The target is a DUF6682 family protein from Gammaproteobacteria.

Target sequence: MKVTAIIQRVRNLLQDNTAVPRWSNNDLLDAYNEALLAVVQNRPDVNSQLLAFTCQAQAVQSLPPGTYRLLDIVDNPSTGRTVIATTRSSLDSLLPNWTTATGESVEQYVYDQKSPSVFYVYPVPPADHQLNLLVSHAPARIAITNFDTDIQLFSLDELWLNPVINYMLFRAFSMDMETEANMQQAQSYLAMFANNLGLKWNVDQMFRQMLQGSIGEN

Starting binder sequence: MLDEDFTEREKKELKGFLKFYESLPEQFENYADDDDDDDDAEFFMEFLQFFFNSWMDDFLRRRRRRR

The two are predicted to dock like this:
Amino acid sequence: MKVTAIIQRVRNLLQDNTAVPRWSNNDLLDAYNEALLAVVQNRPDVNSQLLAFTCQAQAVQSLPPGTYRLLDIVDNPSTGRTVIATTRSSLDSLLPNWTTATGESVEQYVYDQKSPSVFYVYPVPPADHQLNLLVSHAPARIAITNFDTDIQLFSLDELWLNPVINYMLFRAFSMDMETEANMQQAQSYLAMFANNLGLKWNVDQMFRQMLQGSIGEN
Amino acid sequence: MLDEDFTEREKKELKGFLKFYESLPEQFENYADDDDDDDDAEFFMEFLQFFFNSWMDDFLRRRRRRR
Repeated sequence: MKVTAIIQRVRNLLQDNTAVPRWSNNDLLDAYNEALLAVVQNRPDVNSQLLAFTCQAQAVQSLPPGTYRLLDIVDNPSTGRTVIATTRSSLDSLLPNWTTATGESVEQYVYDQKSPSVFYVYPVPPADHQLNLLVSHAPARIAITNFDTDIQLFSLDELWLNPVINYMLFRAFSMDMETEANMQQAQSYLAMFANNLGLKWNVDQMFRQMLQGSIGEN
Repeated sequence: MLDEDFTEREKKELKGFLKFYESLPEQFENYADDDDDDDDAEFFMEFLQFFFNSWMDDFLRRRRRRR
């Protein structure tokens, strides 16, 4: 489905087919690009692929630019040996010098989402050792110059089209928070987005405190 | 340029957004029924930060276009 058709569907749902629309084409395109990011941020597996990765001869390995997250290390293609996810604390406890121990293939890895661009492997592989990774990519941001002629397609599986549309509607209504009706519409579409993705979001008390402070500072 | 020179309309819009934004944690609190909350909590915090930054950037961009 063309991205311009998605924008037009959202404009129809907003009932905004007037000579002077409330939301520009670029407003809705920005909402589309944000929706893709929101989907992949909450479901990294949606935009994943296998990656043939070349190791350095060290414990710390760097993911290529453009990688959002490491999802899994599948195996060592040269030996067929599988790789097991572990924690840093487990390796530190059992193998105090694990960062320097060398081996023929990788047996375990550590990945911390707080440091998303790096992962650790044990034992240290030879230089140029290959791994099969499963990685998530950030979705490509698109730009449209002519909304009447553009042919760019929706980049995710069509199963995710409804969450994207619901997110775009949420963002459109969030641009006009002067009325209670618009607040309720924004909330309804955000709830539909979360439900479409099967999300279980938790409350963070620290975030609420930060929000209260920002009103007073700005 | 986050000084106090917002118009009354801009202040009302920002207040409405902050009221909505403050309500989001309470609306989604009951989805987290004491399961594996490490990934879910992290995703929600990342989403809230992403949304706030995106909305604020858009708000400031719209403010510049009015002038």

All structures and outcomes are computed rather than measured, with each effect drawn from a comparison of modelled interfaces.

## Step 1

E to D at position 42 and F to P at position 47, both in binder helix 2, give a predicted loss against the starting design, which remains the reference. The variant cannot be placed reliably. E42 only grazes target K114, whereas F47 lies against target Y167, F170, L190 and W201. Proline removes that ring and tends to break helices, making it the likelier cause.

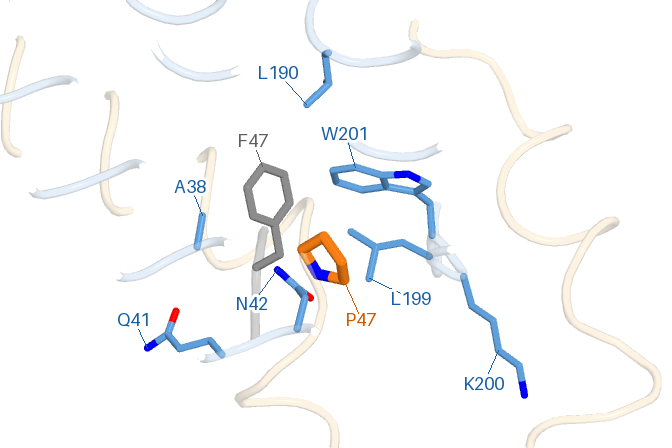
F to P at position 47 near target L190 and W201, with the old side chain gray, the new one orange and target residues blue. In every panel, a dashed line is a polar contact in that particular model; some don't hold up in repeat predictions, and the text doesn't count them.

## Step 2

E to N at position 13, in helix 1, produces a large predicted gain and becomes the reference. Glutamate hardly reaches target M175 and M177, but asparagine hydrogen-bonds to the backbone of both and rests against D176. A short, neutral amide probably suits this loop, offering hydrogen-bond donors while removing a negative charge near target D176 and E178.

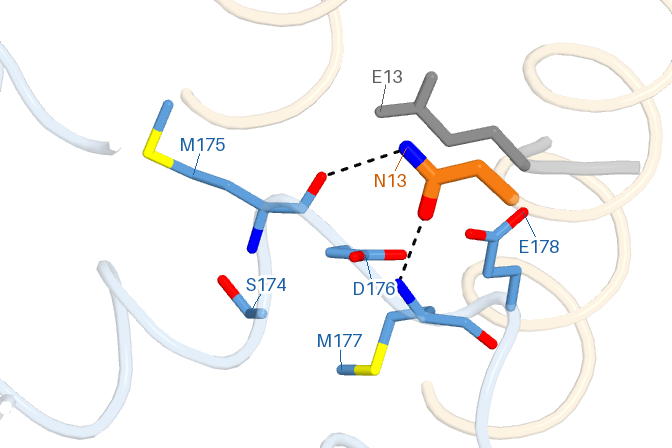
E to N at position 13 beside target M175, D176 and M177.

## Step 3

G to L at position 16 and Q to N at position 27 (helix 1), with F to V at position 44 (helix 2), are predicted to be strongly deleterious and are discarded. No dependable binding mode emerges. In the reference, G16 lies near target M177 and M183, Q27 hydrogen-bonds to the target M206 backbone, and F44 meets target W201. Crowding at the first site or shortening at the others could be responsible.

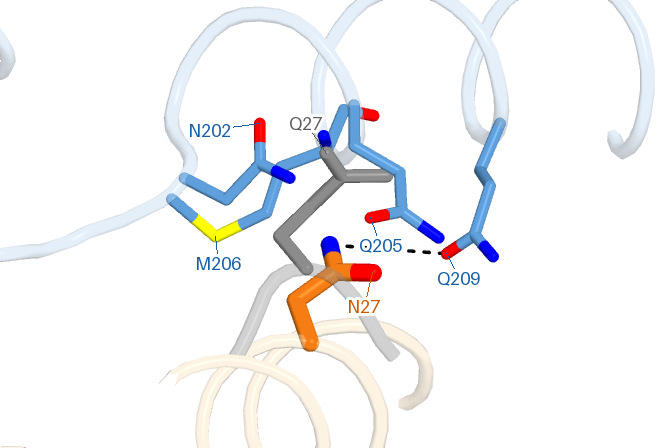
Q to N at position 27 near target N202 and M206.

## Step 4

With N to S at position 30 (helix 1) and F to H at position 51 (helix 2), predicted affinity is much lower, and the reference stands. The variant's placement is uncertain. N30 normally hydrogen-bonds to target Q205, and F51 covers target F170 and R171. The more polar histidine may suit that surface poorly, although its effect is not isolated.

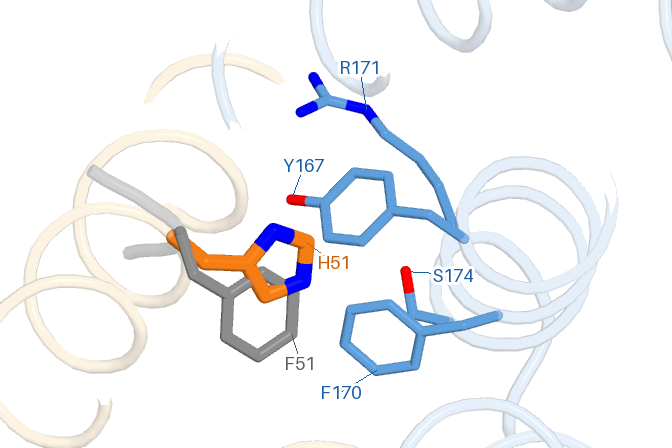
F to H at position 51 near target F170 and R171.

## Step 5

G to W at position 16 and Q to Y at position 27, both in helix 1, bring a predicted loss and are dropped. W16 reaches target M177 and E178, while Y27 trades the glutamine's contacts with target N202 and M206 for Q205 and Q209. Binder F17 loses target M177, and binder N30 loses its bond to Q205, so the bulky rings may displace useful contacts.

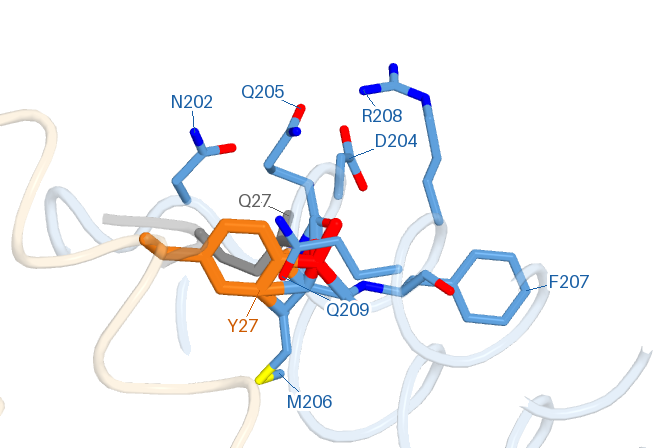
Q to Y at position 27 beside target Q205 and Q209.

## Step 6

Q to L at position 27 and F to Q at position 28, in helix 1, are predicted to be neutral and are not retained. L27 nestles against target W201, N202 and M206, forming a main-chain hydrogen bond with N202. Q28 gives up the phenylalanine's contacts with target K200 and W201. The two effects may cancel.

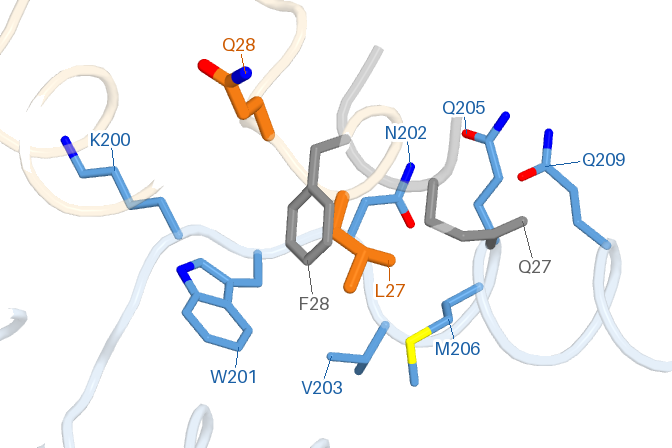
Q to L at position 27 and F to Q at position 28 near target K200, W201, N202 and M206.

## Step 7

F to M at position 44, in helix 2, leaves predicted affinity about the same, and the reference is kept. Methionine loses the ring's contact with target W201, but binder F43 picks up target Q41 and L199, which may compensate.

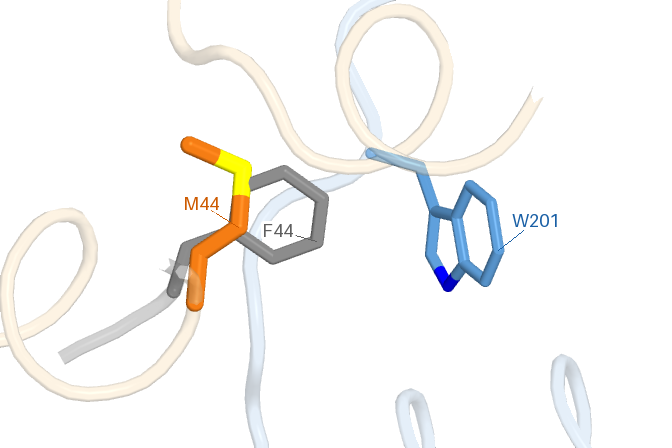
F to M at position 44 near target W201.

## Step 8

K to R at position 12 (helix 1), with E to I at position 42 and F to Y at position 43 (helix 2), yields a predicted gain, and all three enter the reference. R12 turns the lysine's simple contact with target E178 into a salt bridge. I42 only brushes target Q113, and Y43 keeps the ring's contact with target P44. The salt bridge is a plausible contributor, but binder Q27 also gains a hydrogen bond to target Q187.

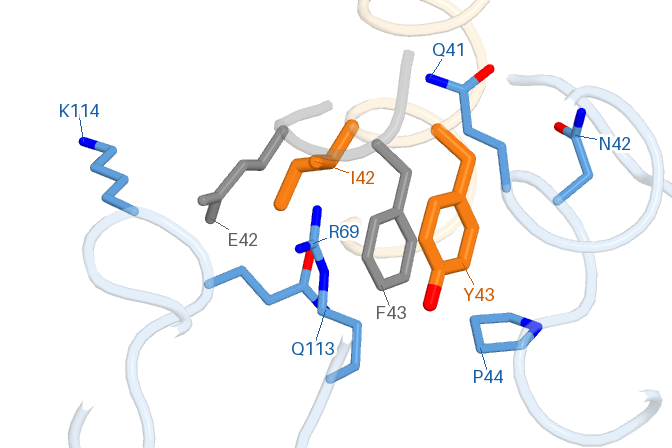
F to Y at position 43 and E to I at position 42 near target P44, Q113 and K114.

## Step 9

Predicted affinity is lower with R to Y at position 12, in helix 1, so arginine stays. Tyrosine cannot form the salt bridge and scarcely reaches target E178. This single substitution supports the value of a positive charge facing the acidic loop.

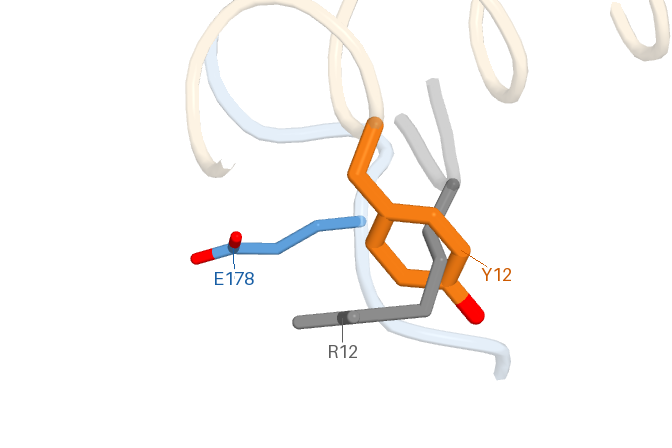
R to Y at position 12 beside target E178.

## Step 10

E to L at position 22, in helix 1, has no appreciable predicted effect and is not adopted. Neither residue makes lasting contact with the target, so the added hydrophobic surface apparently finds no partner.

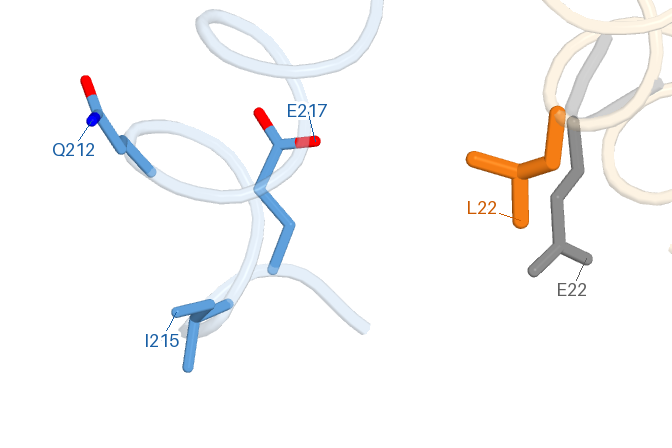
E to L at position 22 with target Q212, I215 and E217.

## Step 11

N to H at position 30, in helix 1, is predicted to be neutral, leaving the reference unchanged. Asparagine here only skims target K200, whereas histidine bonds to its backbone and lies along K200, W201 and N202. Binder D40 loses its packing against K200, perhaps offsetting these additions.

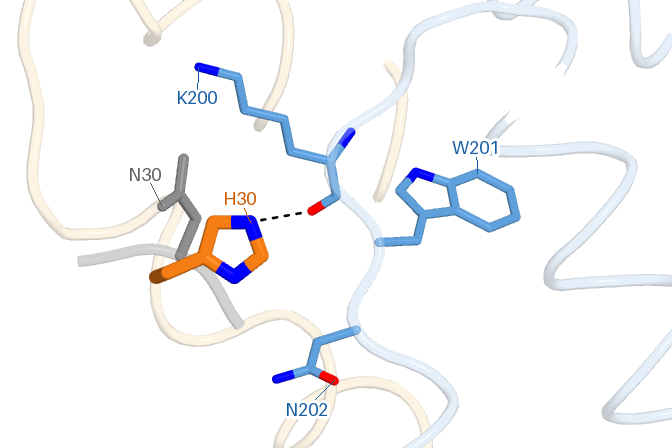
N to H at position 30 beside target K200, W201 and N202, with the old binder overlaid on the new pose.

## Step 12

P to T at position 25 (helix 1) and D to E at position 37 (helix 2) give neither a predicted gain nor a loss and are set aside. Neither position engages the target before or after. Elsewhere, contacts appear with target M210 and S214 while others with Q187, K200 and W201 disappear.

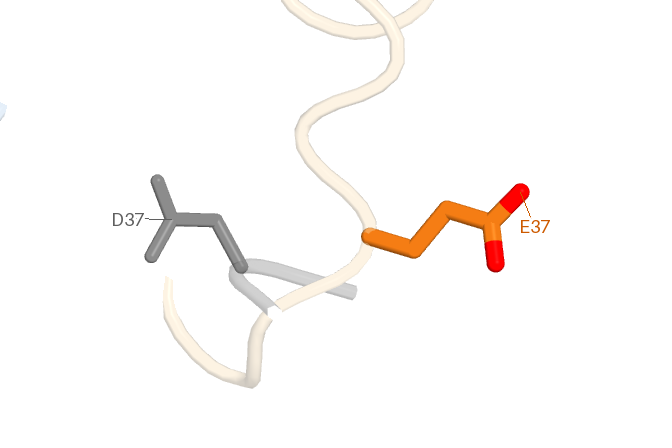
D to E at position 37, with the old binder overlaid on the new pose and no target residue close enough to draw.

## Step 13

N to Y at position 13, in helix 1, is predicted to be deleterious, and asparagine is retained. The binder shifts, and tyrosine settles against target M177, M183, M210 and L211. Both of the asparagine's backbone hydrogen bonds vanish, as do the salt bridges from binder R9 and R12 to the target's D176–E178 loop. The new hydrophobic contact seems a poor exchange for this polar network.

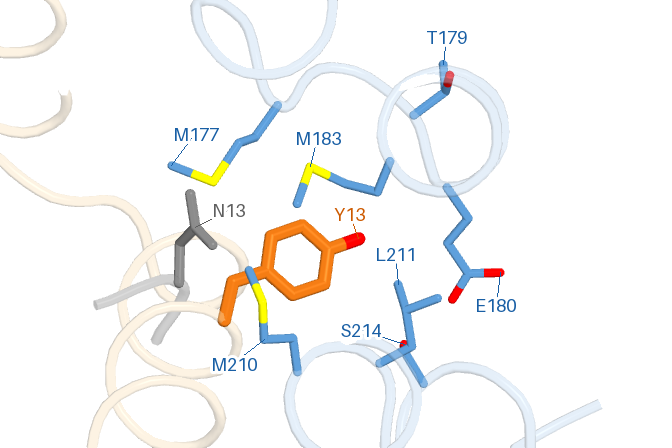
N to Y at position 13 among target M177, M183, M210 and L211, with the old binder overlaid on the new pose.

## Step 14

A predicted loss follows R to N at position 12 (helix 1), I to V at position 42 and F to L at position 47 (helix 2), and none is kept. N12 touches target E178 without a salt bridge, and V42 loses a marginal contact. L47 meets target F193 instead of Y167, L190 and W201. The missing charge echoes step 9, but the missing ring may also matter.

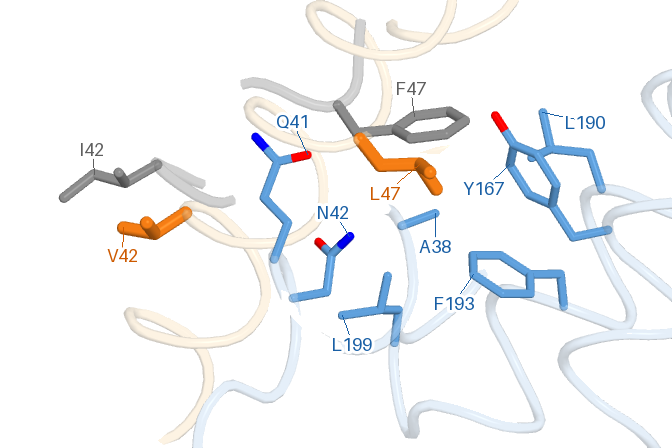
F to L at position 47 and I to V at position 42 near target Y167, L190 and F193.

## Step 15

L to S at position 18 (helix 1), with F to H at position 50 and W to L at position 55 (helix 2), causes a large predicted loss and is rejected. The complex cannot be modelled with confidence. In the reference, F50 spans target E34, L37, A38 and Q41, while W55 lies against target R171 and bonds to the S174 backbone, which leucine's side chain cannot do. L18 has no stable target contact but might support the binder's fold.

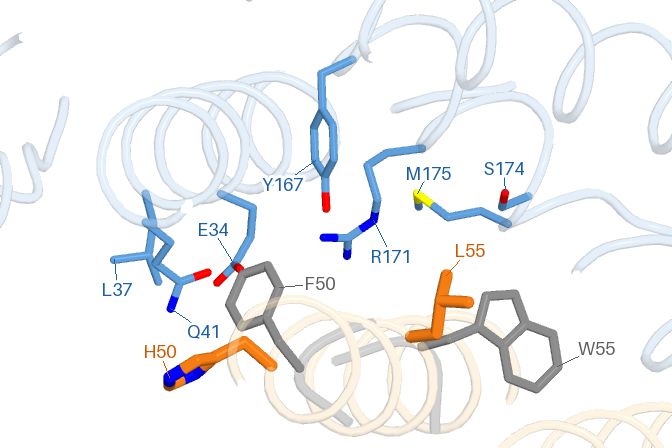
F to H at position 50 and W to L at position 55 near target E34, L37, R171 and S174.

## Step 16

Q to L at position 27 (helix 1) and F to T at position 50 (helix 2) are predicted to be beneficial and form the new reference. L27 exchanges a hydrogen bond to target Q187 for a main-chain bond with N202 and nonpolar contact with M206. T50 replaces the ring's broad contact with a hydrogen bond to target Q41, and binder F47 now reaches A38. The smaller threonine may let helix 2 settle differently, but neither substitution is tested alone.

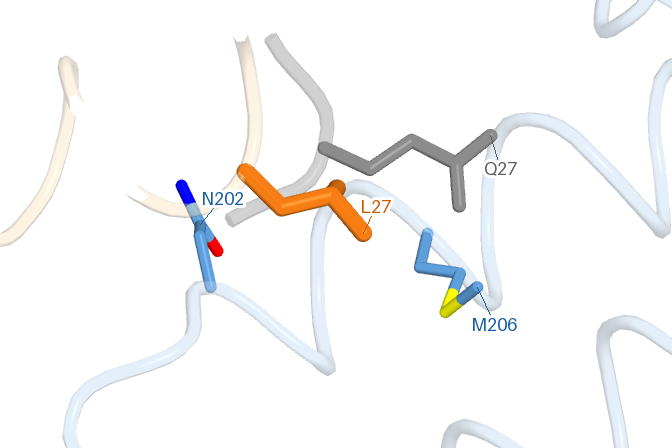
Q to L at position 27 beside target N202 and M206, with the old binder overlaid on the new pose.

## Step 17

D to Q at position 40, in helix 2, leaves predicted affinity essentially unchanged and is not carried forward. The salt bridge to target K200 gives way to a glancing contact with N42, suggesting that this charge pair contributes little.

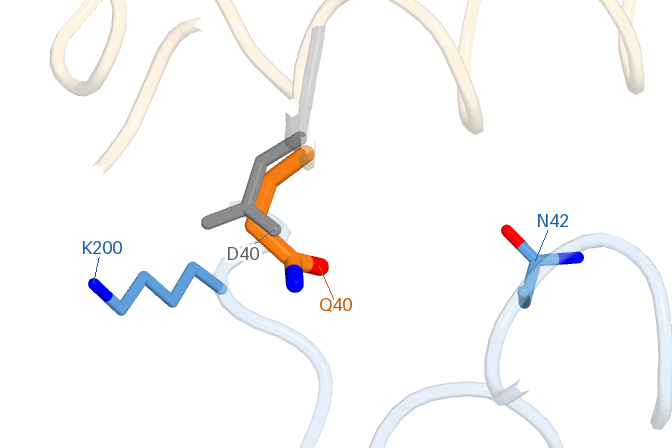
D to Q at position 40 near target N42 and K200.

## Step 18

E to T at position 46, F to H at position 47 and D to M at position 58, all in helix 2, are together predicted to be neutral, so the reference holds. T46 loses the glutamate's hydrogen bond to target Y68 and salt bridge with R69. H47 loses target W201 but hydrogen-bonds to Y167. M58 removes a like-charge encounter with target D27 and contacts M175. These changes may balance.

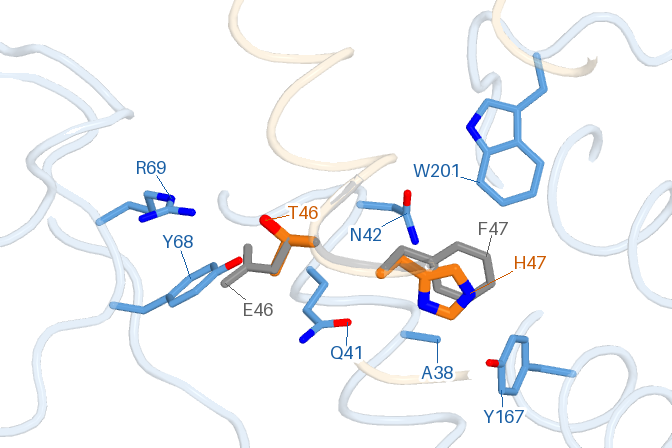
F to H at position 47 and E to T at position 46 near target Y68, R69, Y167 and W201.

The best design overall comes from step 16, with a confidently modelled interface and much higher predicted affinity than the start. It carries R12, N13, L27, I42, Y43 and T50.

Final binder sequence: MLDEDFTEREKRNLKGFLKFYESLPELFENYADDDDDDDDAIYFMEFLQTFFNSWMDDFLRRRRRRR

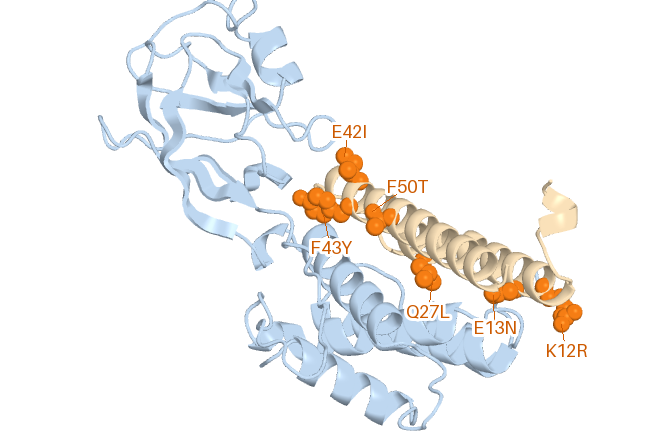
The final complex, with the target pale blue, the binder pale orange and side chains that differ from the start as orange spheres.

The predictions most clearly favor a polar grip on the target's M175–E178 loop: asparagine at binder position 13 for backbone hydrogen bonds, and arginine at 12, alongside R9, for salt bridges. Tyrosine is disfavored at both 12 and 13, as is glutamate at 13.

In helix 2, the favored design places aromatic rings at 47, 51 and 55 along target Y167, F170, R171 and S174, with histidine tolerated at 47 in one combination. Leucine at 27 against target M206, tyrosine at 43 by target P44 and threonine at 50 bonding to target Q41 are supported only in combination. Positions 22, 30, 40 and 44 each tolerate the one substitution tested alone. The predictions argue against proline or leucine at 47, bulk at 16, histidine at 51 and leucine at 55, although each appears only alongside other substitutions.